Mutating a Minibinder Against a Bacterial HAD Family Phosphatase

An isoleucine, set between a histidine and a pair of threonines, gives one loop of this bacterial HAD family phosphatase a hydrophobic spot in polar surroundings. That loop, together with nearby loops and helices carrying acidic and aliphatic side chains, forms the site for a 64-residue, three-helix binder. All structures and all gains or losses in binding described here are computed, and none has been checked by measurement.

Target sequence: MTSSMMPNFSAIFFDMDGLLVDTEPLWLESERELMARFGVQWRLEDQIHCLGGPMEKVGNYMSGLADHRESSEYFTNELIELMIGKLATIELMPGLDSLLQEVSERALPCALVSASPRRIVDAVLSSLTEHPFEFSISADDVQRSKPHPDPYLHAARRFDIEINQALIIEDSPTGVRAARSSGAWVIAVPHITTIEPAPRSAVISSLSGHTLDSLWELVTR

Starting binder sequence: RESDRLVDRLARLFDKYDDEELEIIDEEFEEIIERGGPGGYSPEELREIWEKVKEYLEERRAAQ

Predicted complex (target, then binder):
């Protein structure tokens, strides 16, 4: 039986890509599959052109590589369709199963906050048998996405809380910057690159073995 | 910085590659650096990015 003591925060916000689920390999696989339909090899330089860019940029780039045989909108729509198919069987990252269960058991207000398009976020949520997220914020729901704090500020407003009452969990330098600049408490769980320590924040190697209480202890030290 | 984001994404991408695959990527990246241009980066910026990526990958494998 988990502890019934509430941590000293009123809500928890989870990043999606690279924290909840590992979507990056699926994007690459989808890009390769789509371009192969046009006899185009998806090369490293193509990946560099498109990494971190909005779907519109990717679609324009792919359309150009395909000699405009299809529109930019065709490519963005097809990429999303390929991703939706692959997301149907995606698994949670380590530690998320138990942590999300604890969130549910405590009835802690919880939201998913992602820089991915709405359809991708919805597909991930649909693949989960059950989850505690009351709502999600996608790239389509904000004017400024990560590294701007707006997505997290938006989530706090939806719960009618001050952002300094929220704990945010993020994996990427971009997401951690968004989270820290919002004024929330932040757990950073980087994959490979180093994220520097900061006030109101902790850096850990994995969520495995952590509880809400242990995460709270880490950010308040 | 924008380049720090690219370093993180490339390091995550190539973390799953074995030594032979990384050698191929290294040669390909050297060609890309010589040309410049992808993502709007100069050859100097691309070399800096690639060197950082290789450092992280080496540190990761040494820690295993």
């Amino acid at each position: 039986m988990t502890s019934s003591m509430m941590p000293n925060f009123s809500a928890i916000f989870f990043d999606m890509d690279g924290l909840l689920v590992d979507t990056e390999p699926l994007w690459l696989e989808s890009e390769r599959e789509l371009m192969a339909r046009f006899g185009v090899q998806w090369r490293l330089e193509d990946q560099i052109h498109c990494l971190g860019g909005p779907m519109e940029k990717v679609g324009n780039y792919m359309s150009g590589l395909a000699d405009h045989r299809e529109s930019s909108e065709y490519f963005t729509n097809e990429l999303i369709e390929l991703m939706i198919g692959k997301l149907a069987t995606i698994e949670l990252m380590p530690g998320l199963d138990s942590l999300l269960q604890e969130v549910s058991e405590r009835a802690l207000p919880c939201a998913l906050v992602s820089a991915s398009p709405r359809r991708i976020v919805d597909a991930v949520l649909s693949s989960l048998t059950e989850h505690p997220f009351e709502f999600s914020i996608s790239a389509d729901d904000v004017q400024r996405s990560k590294p701007h704090p707006d997505p997290y500020l938006h989530a706090a407003r939806r719960f009618d809380i001050e952002i300094n009452q929220a704990l945010i969990i993020e994996d990427s330098p971009t997401g951690v910057r968004a989270a820290r600049s919002s004024g929330a408490w932040v757990i950073a769980v980087p994959h490979i690159t180093t994220i520097e320590p900061a006030p109101r924040s902790a850096v850990i190697s994995s969520l495995s073995g952590h509880t809400l209480d242990s995460l709270w202890e880490l950010v308040t030290r | 910085r924008e380049s720090d984001r690219l370093v993180d994404r490339l390091a995550r991408l190539f973390d799953k590659y074995d030594d032979e695959e990384l050698e191929i990527i290294d040669e390909e990246f050297e060609e890309i650096i010589e040309r410049g241009g992808p993502g709007g980066y100069s050859p100097e910026e691309l070399r800096e990015i690639w060197e950082k990526v290789k450092e992280y990958l080496e540190e990761r494998r040494a820690a295993q």

The isoleucine is the target's I192, and the binder initially meets it with A11, D15 and Y56. Along the binder's first helix, D8 hydrogen bonds to target T193, while R9 and R12 form salt bridges with target E24 and D171. The second helix and the following loop lie against target L44, E45, I48 and H49. Mutations always refer to the binder, and each mutant is made from, and compared with, the best design so far.

1. R5M/L10R is much less likely to bind, by the model. Both positions lie in the first helix, where R5 only grazes target G52 and T174 and L10 has no consistent partner. The mutant cannot be placed reliably on the target, so it has no new contacts to interpret. Replacing a leucine with a charged arginine may disturb the binder's own packing, although the two mutations cannot be separated. The starting design is kept.

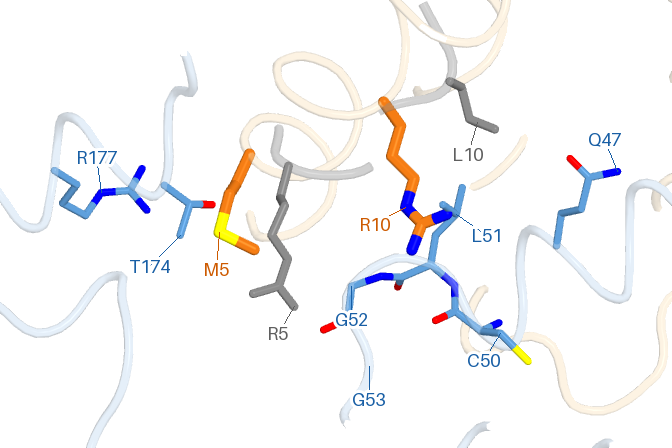
L10R and R5M, laid onto the earlier design's pose near target L51, G52 and T174, with old side chains gray, new ones orange and target residues blue. Dashes in these pictures mark polar contacts in a single prediction; only those that persist from model to model count as bonds in the text.

2. R9K/P38V outperforms the starting design in silico. In the first helix, lysine preserves both of the arginine's roles, the salt bridge to target E24 and the packing on L51. In the loop, P38 rested on target I48 and H49, whereas valine rests on E45 and I48. Binder Y41 also reaches I48, L13 meets E24, and R12 hydrogen bonds to the backbone of D171, although G39 loses its backbone bond to H49. Removing the proline may let the loop settle differently, but either mutation could supply the gain. Both are carried forward.

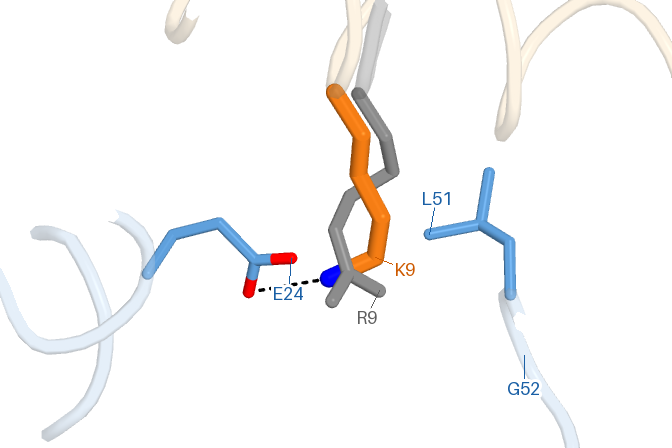
R9K with target E24, L51 and G52.

3. E28Y is expected to hurt badly. Binder E28, in the second helix, packs on target L44; tyrosine does the same and adds a hydrogen bond to E45. Other contacts rearrange. Binder I32 leaves L44 as F14 reaches it, L13 leaves E24, and R12 gives up its bond to the D171 backbone while gaining a salt bridge to D22. The bulky ring may shift how the helices sit, but this mixture of gains and losses does not clearly explain so large a drop. E28 stays.

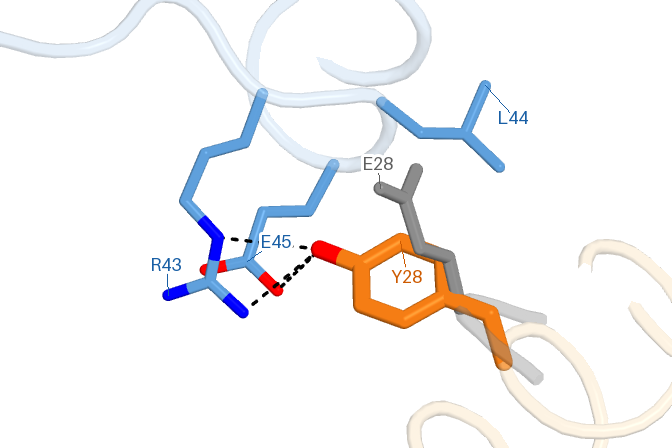
E28Y with target R43, L44 and E45.

4. E28I/V38L underperforms by a wide margin in silico. Before mutation, E28 lies on target L44 and the loop residue V38 on E45 and I48; afterward, no dependable binding arrangement is found. Isoleucine might seem a natural partner for a leucine, but it branches close to the backbone and cannot make the hydrogen bond to the L44 backbone that glutamate makes in the starting design. The longer side chain at position 38 may also contribute. Neither mutation is kept.

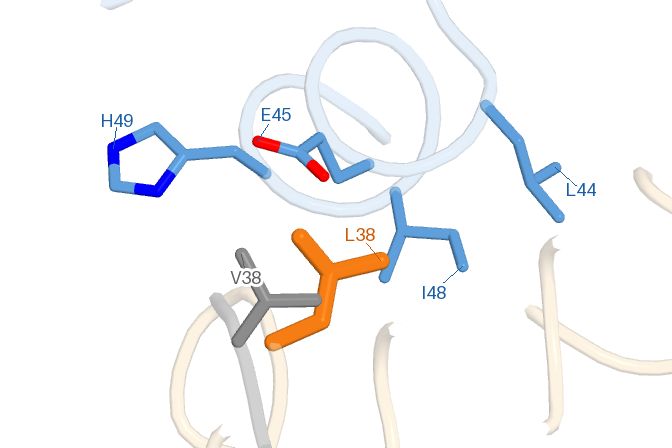
V38L, laid onto the earlier design's pose, with target L44, E45, I48 and H49.

5. D8H is more likely to bind, by the model. The aspartate in the first helix packed on target P173 and T193 and hydrogen bonded to T193. Histidine retains that bond, adds one to D171, and lies against D171, S172, P173 and P190. Binder D4 now meets P173 and R5 bonds to the backbone of G52, while R12 trades its backbone partner D171 for G18 and A11 eases away from I192. The likely explanation is that a ring able to donate and accept hydrogen bonds fits between these loops, while also removing a negative charge near D171. With H8, this becomes the best design so far.

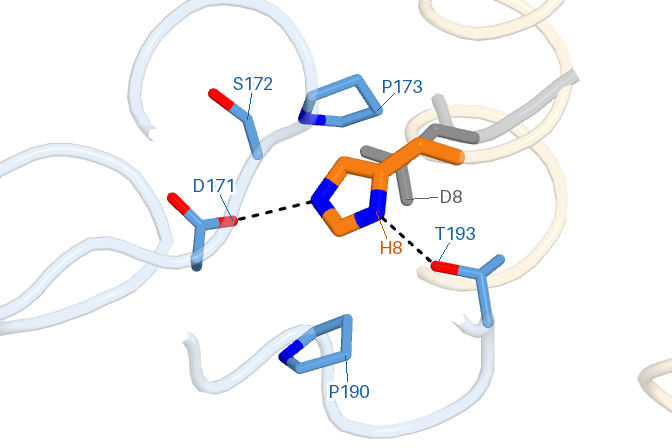
D8H with target D171, S172, P173, P190 and T193.

6. D15E is expected to hurt. Aspartate and glutamate at this first-helix position both pack on target I192, and no other contact changes. The charge is the same and the side chain is only one methylene longer. The shorter residue may simply fit better, but the contacts do not reveal why. D15 is retained.

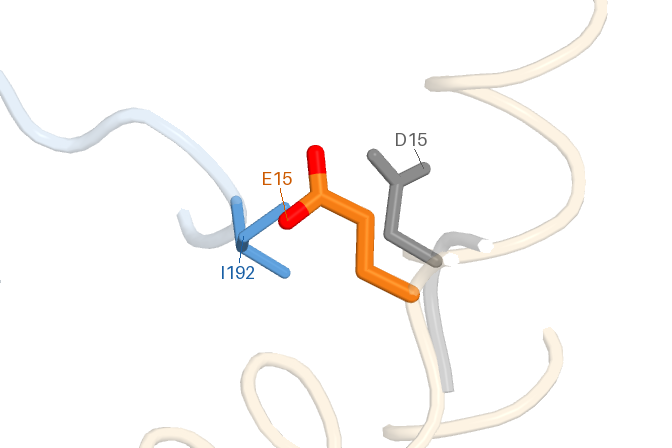
D15E with target I192.

7. G39A/K52R performs about the same in silico. In the binder's loop, the new methyl group turns a glancing approach to target H49 into a packing contact. Position 52, in the third helix, has no lasting target contact as either lysine or arginine. The added packing brings no evident benefit in this combination, and the pair is set aside.

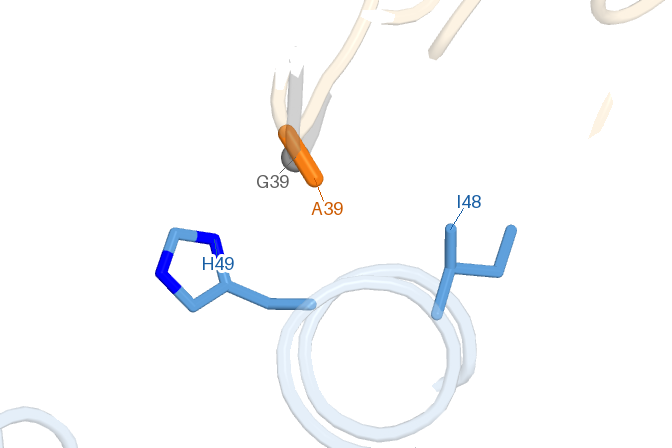
G39A with target I48 and H49.

8. H8D/K9A is far less likely to bind, by the model. Returning to aspartate keeps the contacts with target P173 and T193 but gives up those with D171, S172 and P190. Alanine still touches L51 but cannot form a salt bridge with E24. Binder D4 and R12 also lose their respective partners, P173 and G18. Reversing the useful D8H mutation probably accounts for part of the loss, and the missing positive charge plausibly adds to it. H8 and K9 remain.

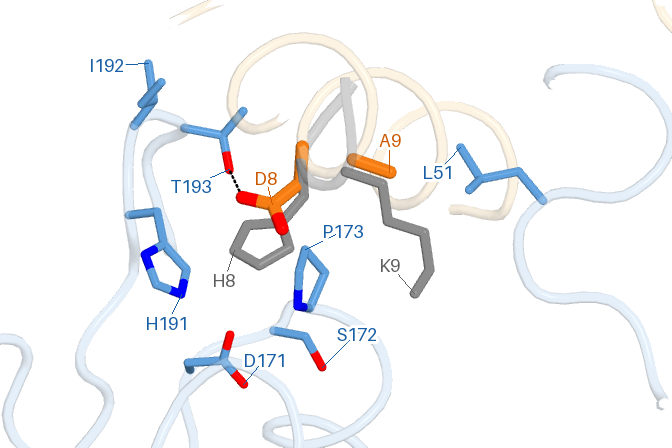
H8D and K9A with target L51, D171, S172, P173 and T193.

9. R60K is expected neither to help nor to hurt. Near the end of the third helix, arginine skims target H191 and I192, while lysine packs on I192. Both offer a long, flexible chain with a positive tip, which may be why this position accepts either. The design keeps R60.

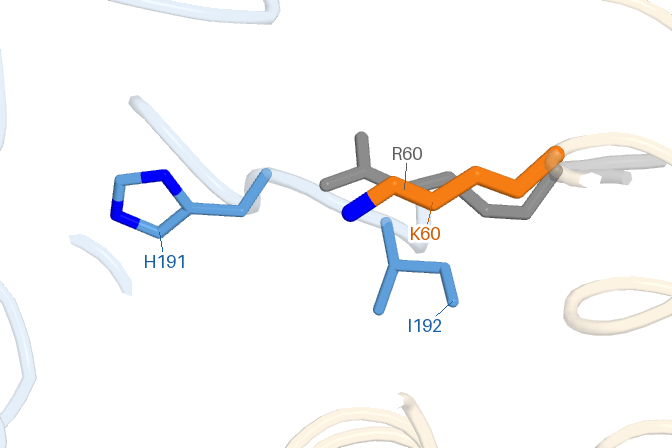
R60K with target H191 and I192.

10. R1W/A11V falls far behind in silico. At the binder's N terminus, arginine hardly reaches target R177, whereas tryptophan packs on both T174 and R177. In the first helix, valine presses on I192, which alanine only brushed. However, binder H8 shifts toward H191 and I192, losing P190 and its hydrogen bond to T193, and D4 leaves P173. The added bulk may displace the helix from the position that suits H8, though which mutation is responsible is unresolved. Both are dropped.

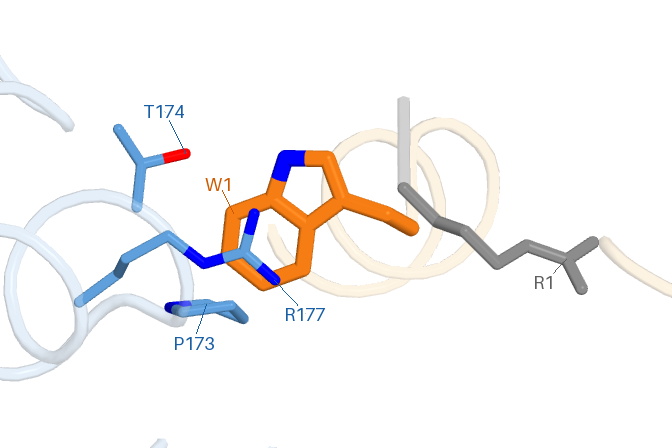
R1W with target P173, T174 and R177.

11. With V7F/L13K, binding is much less likely, by the model. Both mutations fall in the first helix. Valine makes only marginal contact with target T193, and phenylalanine does no better with T194. L13 packed on target P25, but lysine merely approaches L28, L44 and Q47. Binder H8 loses its hydrogen bond to D171, and R5 its bond to the G52 backbone. A charged residue replacing a hydrophobic contact and a large ring without a good partner are both plausible causes. The mutant is discarded.

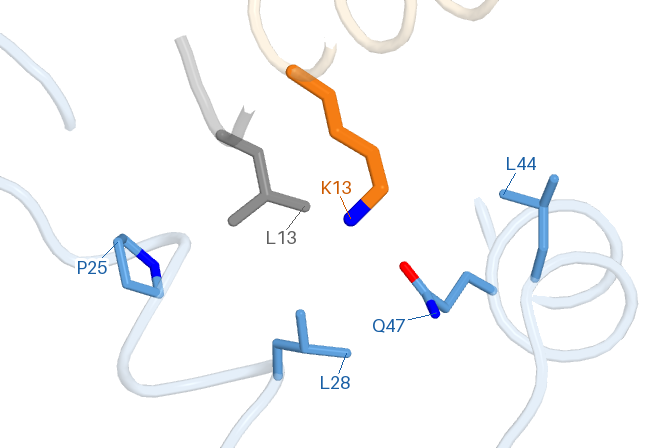
L13K with target P25, L28, L44 and Q47.

12. R5L/L13M is about as likely to bind as the best design so far, by the model. In the first helix, position 5 exchanges a hydrogen bond to the target's G52 backbone for packing on L51 and T174, and position 13 moves from P25 to Q47. Binder D4 gains a salt bridge with R177 and L6 reaches I48, while E28 loses its bond to the L44 backbone. These trades appear to balance, and neither mutation is adopted. Since R5 can be replaced here, L10R becomes the stronger suspect in the first mutant, although the substitution and background differ.

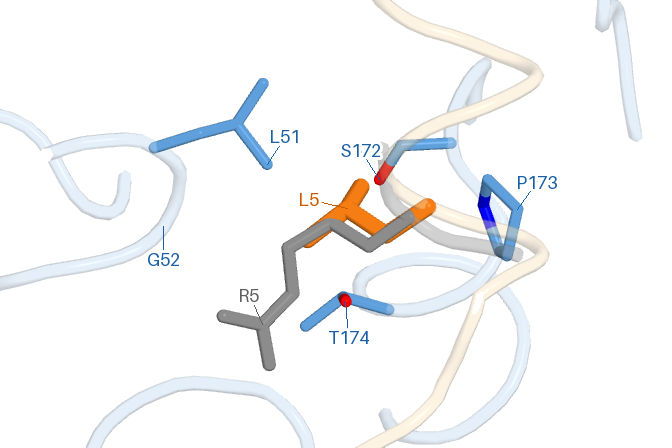
R5L with target L51, G52, S172, P173 and T174.

13. D15E/I32L underperforms in silico. This time the glutamate in the first helix leaves target I192 and only just reaches H191. In the second helix, leucine packs on L44 and E45 as isoleucine did. Binder H8 loses P190 and its bond to T193, and D4 leaves P173. Because D15E is unfavorable alone, it could explain the result without any penalty from I32L. The pair is not carried forward.

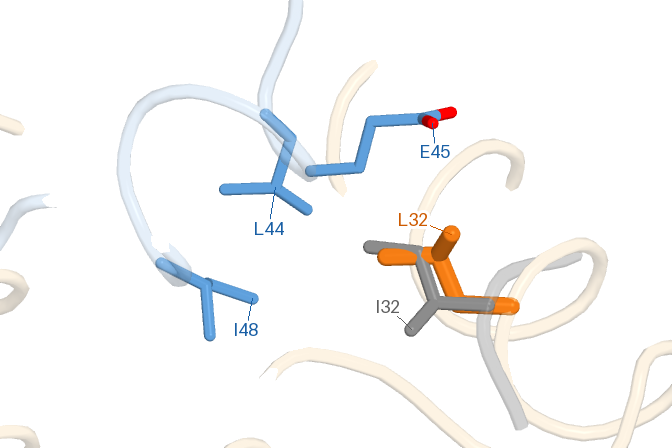
I32L with target L44, E45 and I48.

14. V38I/Y56Q is expected to hurt severely. Binder Y56, in the third helix, spans target I192, T193 and T194 and hydrogen bonds to T194, including its backbone. Glutamine retains only packing on T193. In the loop, isoleucine keeps valine's contact with E45 but loses I48, and H8 also packs less extensively. Losing the tyrosine's broad ring and hydroxyl is an attractive explanation, but V38I may share the cost. V38 and Y56 stay.

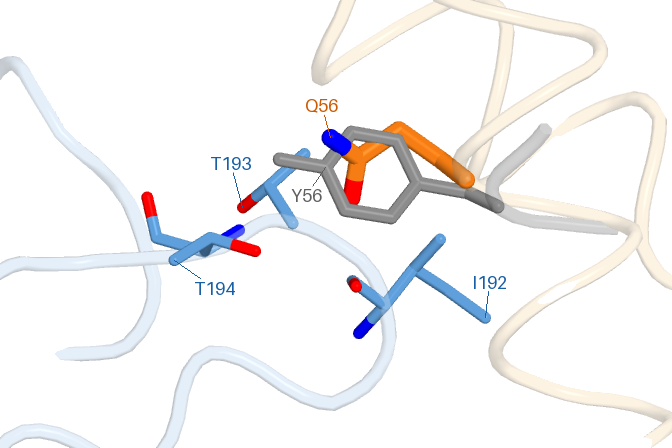
Y56Q with target I192, T193 and T194.

15. K9L/L46F is also far less likely to bind, by the model. Leucine at position 9 still packs on target L51 but forfeits the salt bridge to E24. At position 46, in the third helix, phenylalanine meets I48 as leucine did, yet binder Y41 loses I48, and E28 and Y56 lose bonds to the target's backbone. As with K9A, a large drop accompanies removal of the positive charge, although crowding by phenylalanine could matter too. Neither mutation is retained.

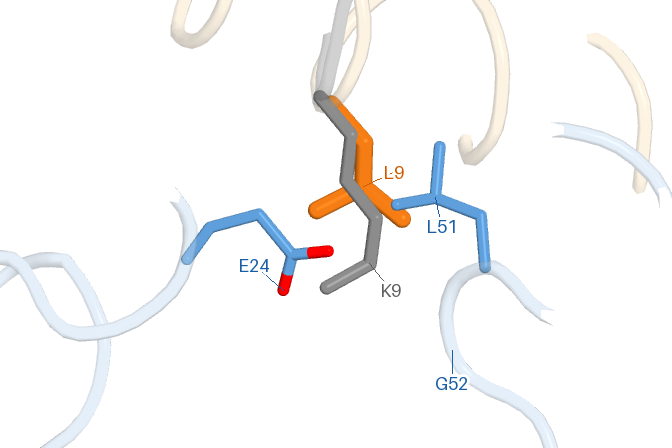
K9L with target E24, L51 and G52.

16. G39A/V53I outperforms the best design so far in silico. Alanine in the loop again packs on target H49, which glycine scarcely touched. Position 53, in the third helix, has no persistent target contact before or after. Binder L6 gains I48, while V38 leaves E45. Since G39A was neutral alongside K52R, the difference may come from V53I, perhaps through better packing within the binder, but neither mutation is tested alone. Both are carried forward.

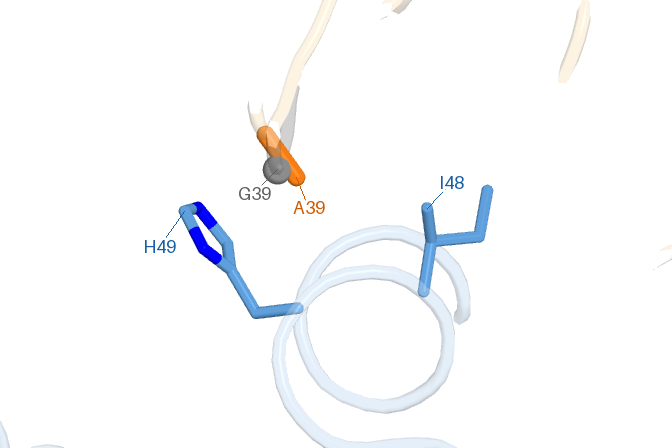
G39A with target I48 and H49.

17. L6Y/V7Y is expected to hurt considerably. In the first helix, L6 packed on target I48 and L51, whereas tyrosine lies on L51 and G52. The tyrosine at position 7 packs on I192 and T193, where valine only grazed T193. Binder L46 and Y56 pick up contacts too, but H8 loses both its hydrogen bond and its packing with D171, and D4 leaves P173. The adjacent rings may push the helix out of place, outweighing the new contacts. The mutant is not kept.

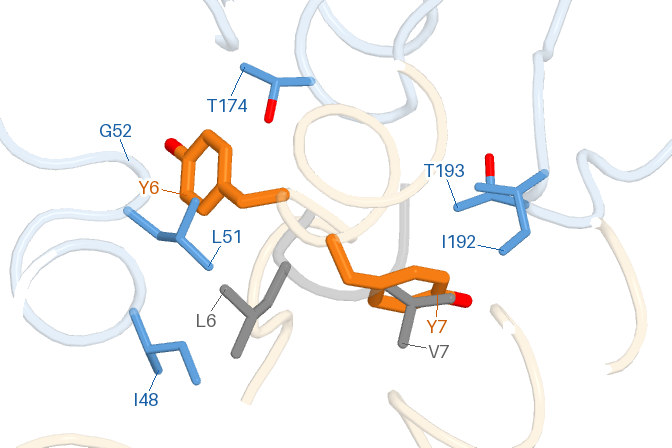
L6Y and V7Y with target I48, L51, G52, I192 and T193.

The best design overall is mutant 16, which combines D8H, R9K, P38V, G39A and V53I. It is far more likely to bind than the starting design, by the model, and its interface is predicted with confidence.

Final binder sequence: RESDRLVHKLARLFDKYDDEELEIIDEEFEEIIERGGVAGYSPEELREIWEKIKEYLEERRAAQ

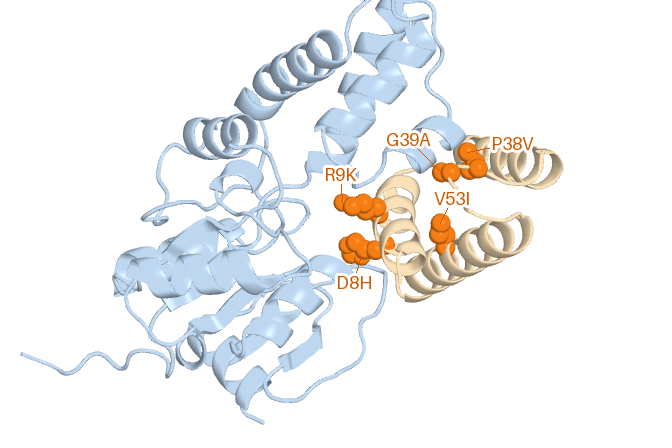
The final complex, with the target pale blue, the binder pale orange and side chains that differ from the start shown as orange spheres.

The predictions favor a binder whose first helix fits closely against the target's polar and acidic residues. Histidine at position 8, bridging target D171 and T193, is the one improvement traced to a single mutation. A positive side chain at position 9 appears to suit E24, though the evidence comes from double mutants. Binder R12 and K16 also pair with target acids, R12 with D22 and D171 and K16 with D22, but neither is tested by mutation.

Around target I192, the predictions favor the short aspartate at position 15 and, less certainly, a small residue at 11 and tyrosine at 56. On the other side of the site, glutamate at 28 suits the backbone of target L44, while aliphatic side chains at 6, 32 and 38 and alanine at 39 cover L44, I48, H49 and L51. Positions 5 and 60 seem more tolerant.

The changes to avoid, by the model, are tyrosine at 28 and glutamate at 15. Double mutants also warn against extra bulk at 6, 7 and 11, positive charge at 10 and 13, and loss of charge at 9. New contacts alone are a poor guide on this target, since several mutants that gain them also disturb H8 and are predicted to bind less well.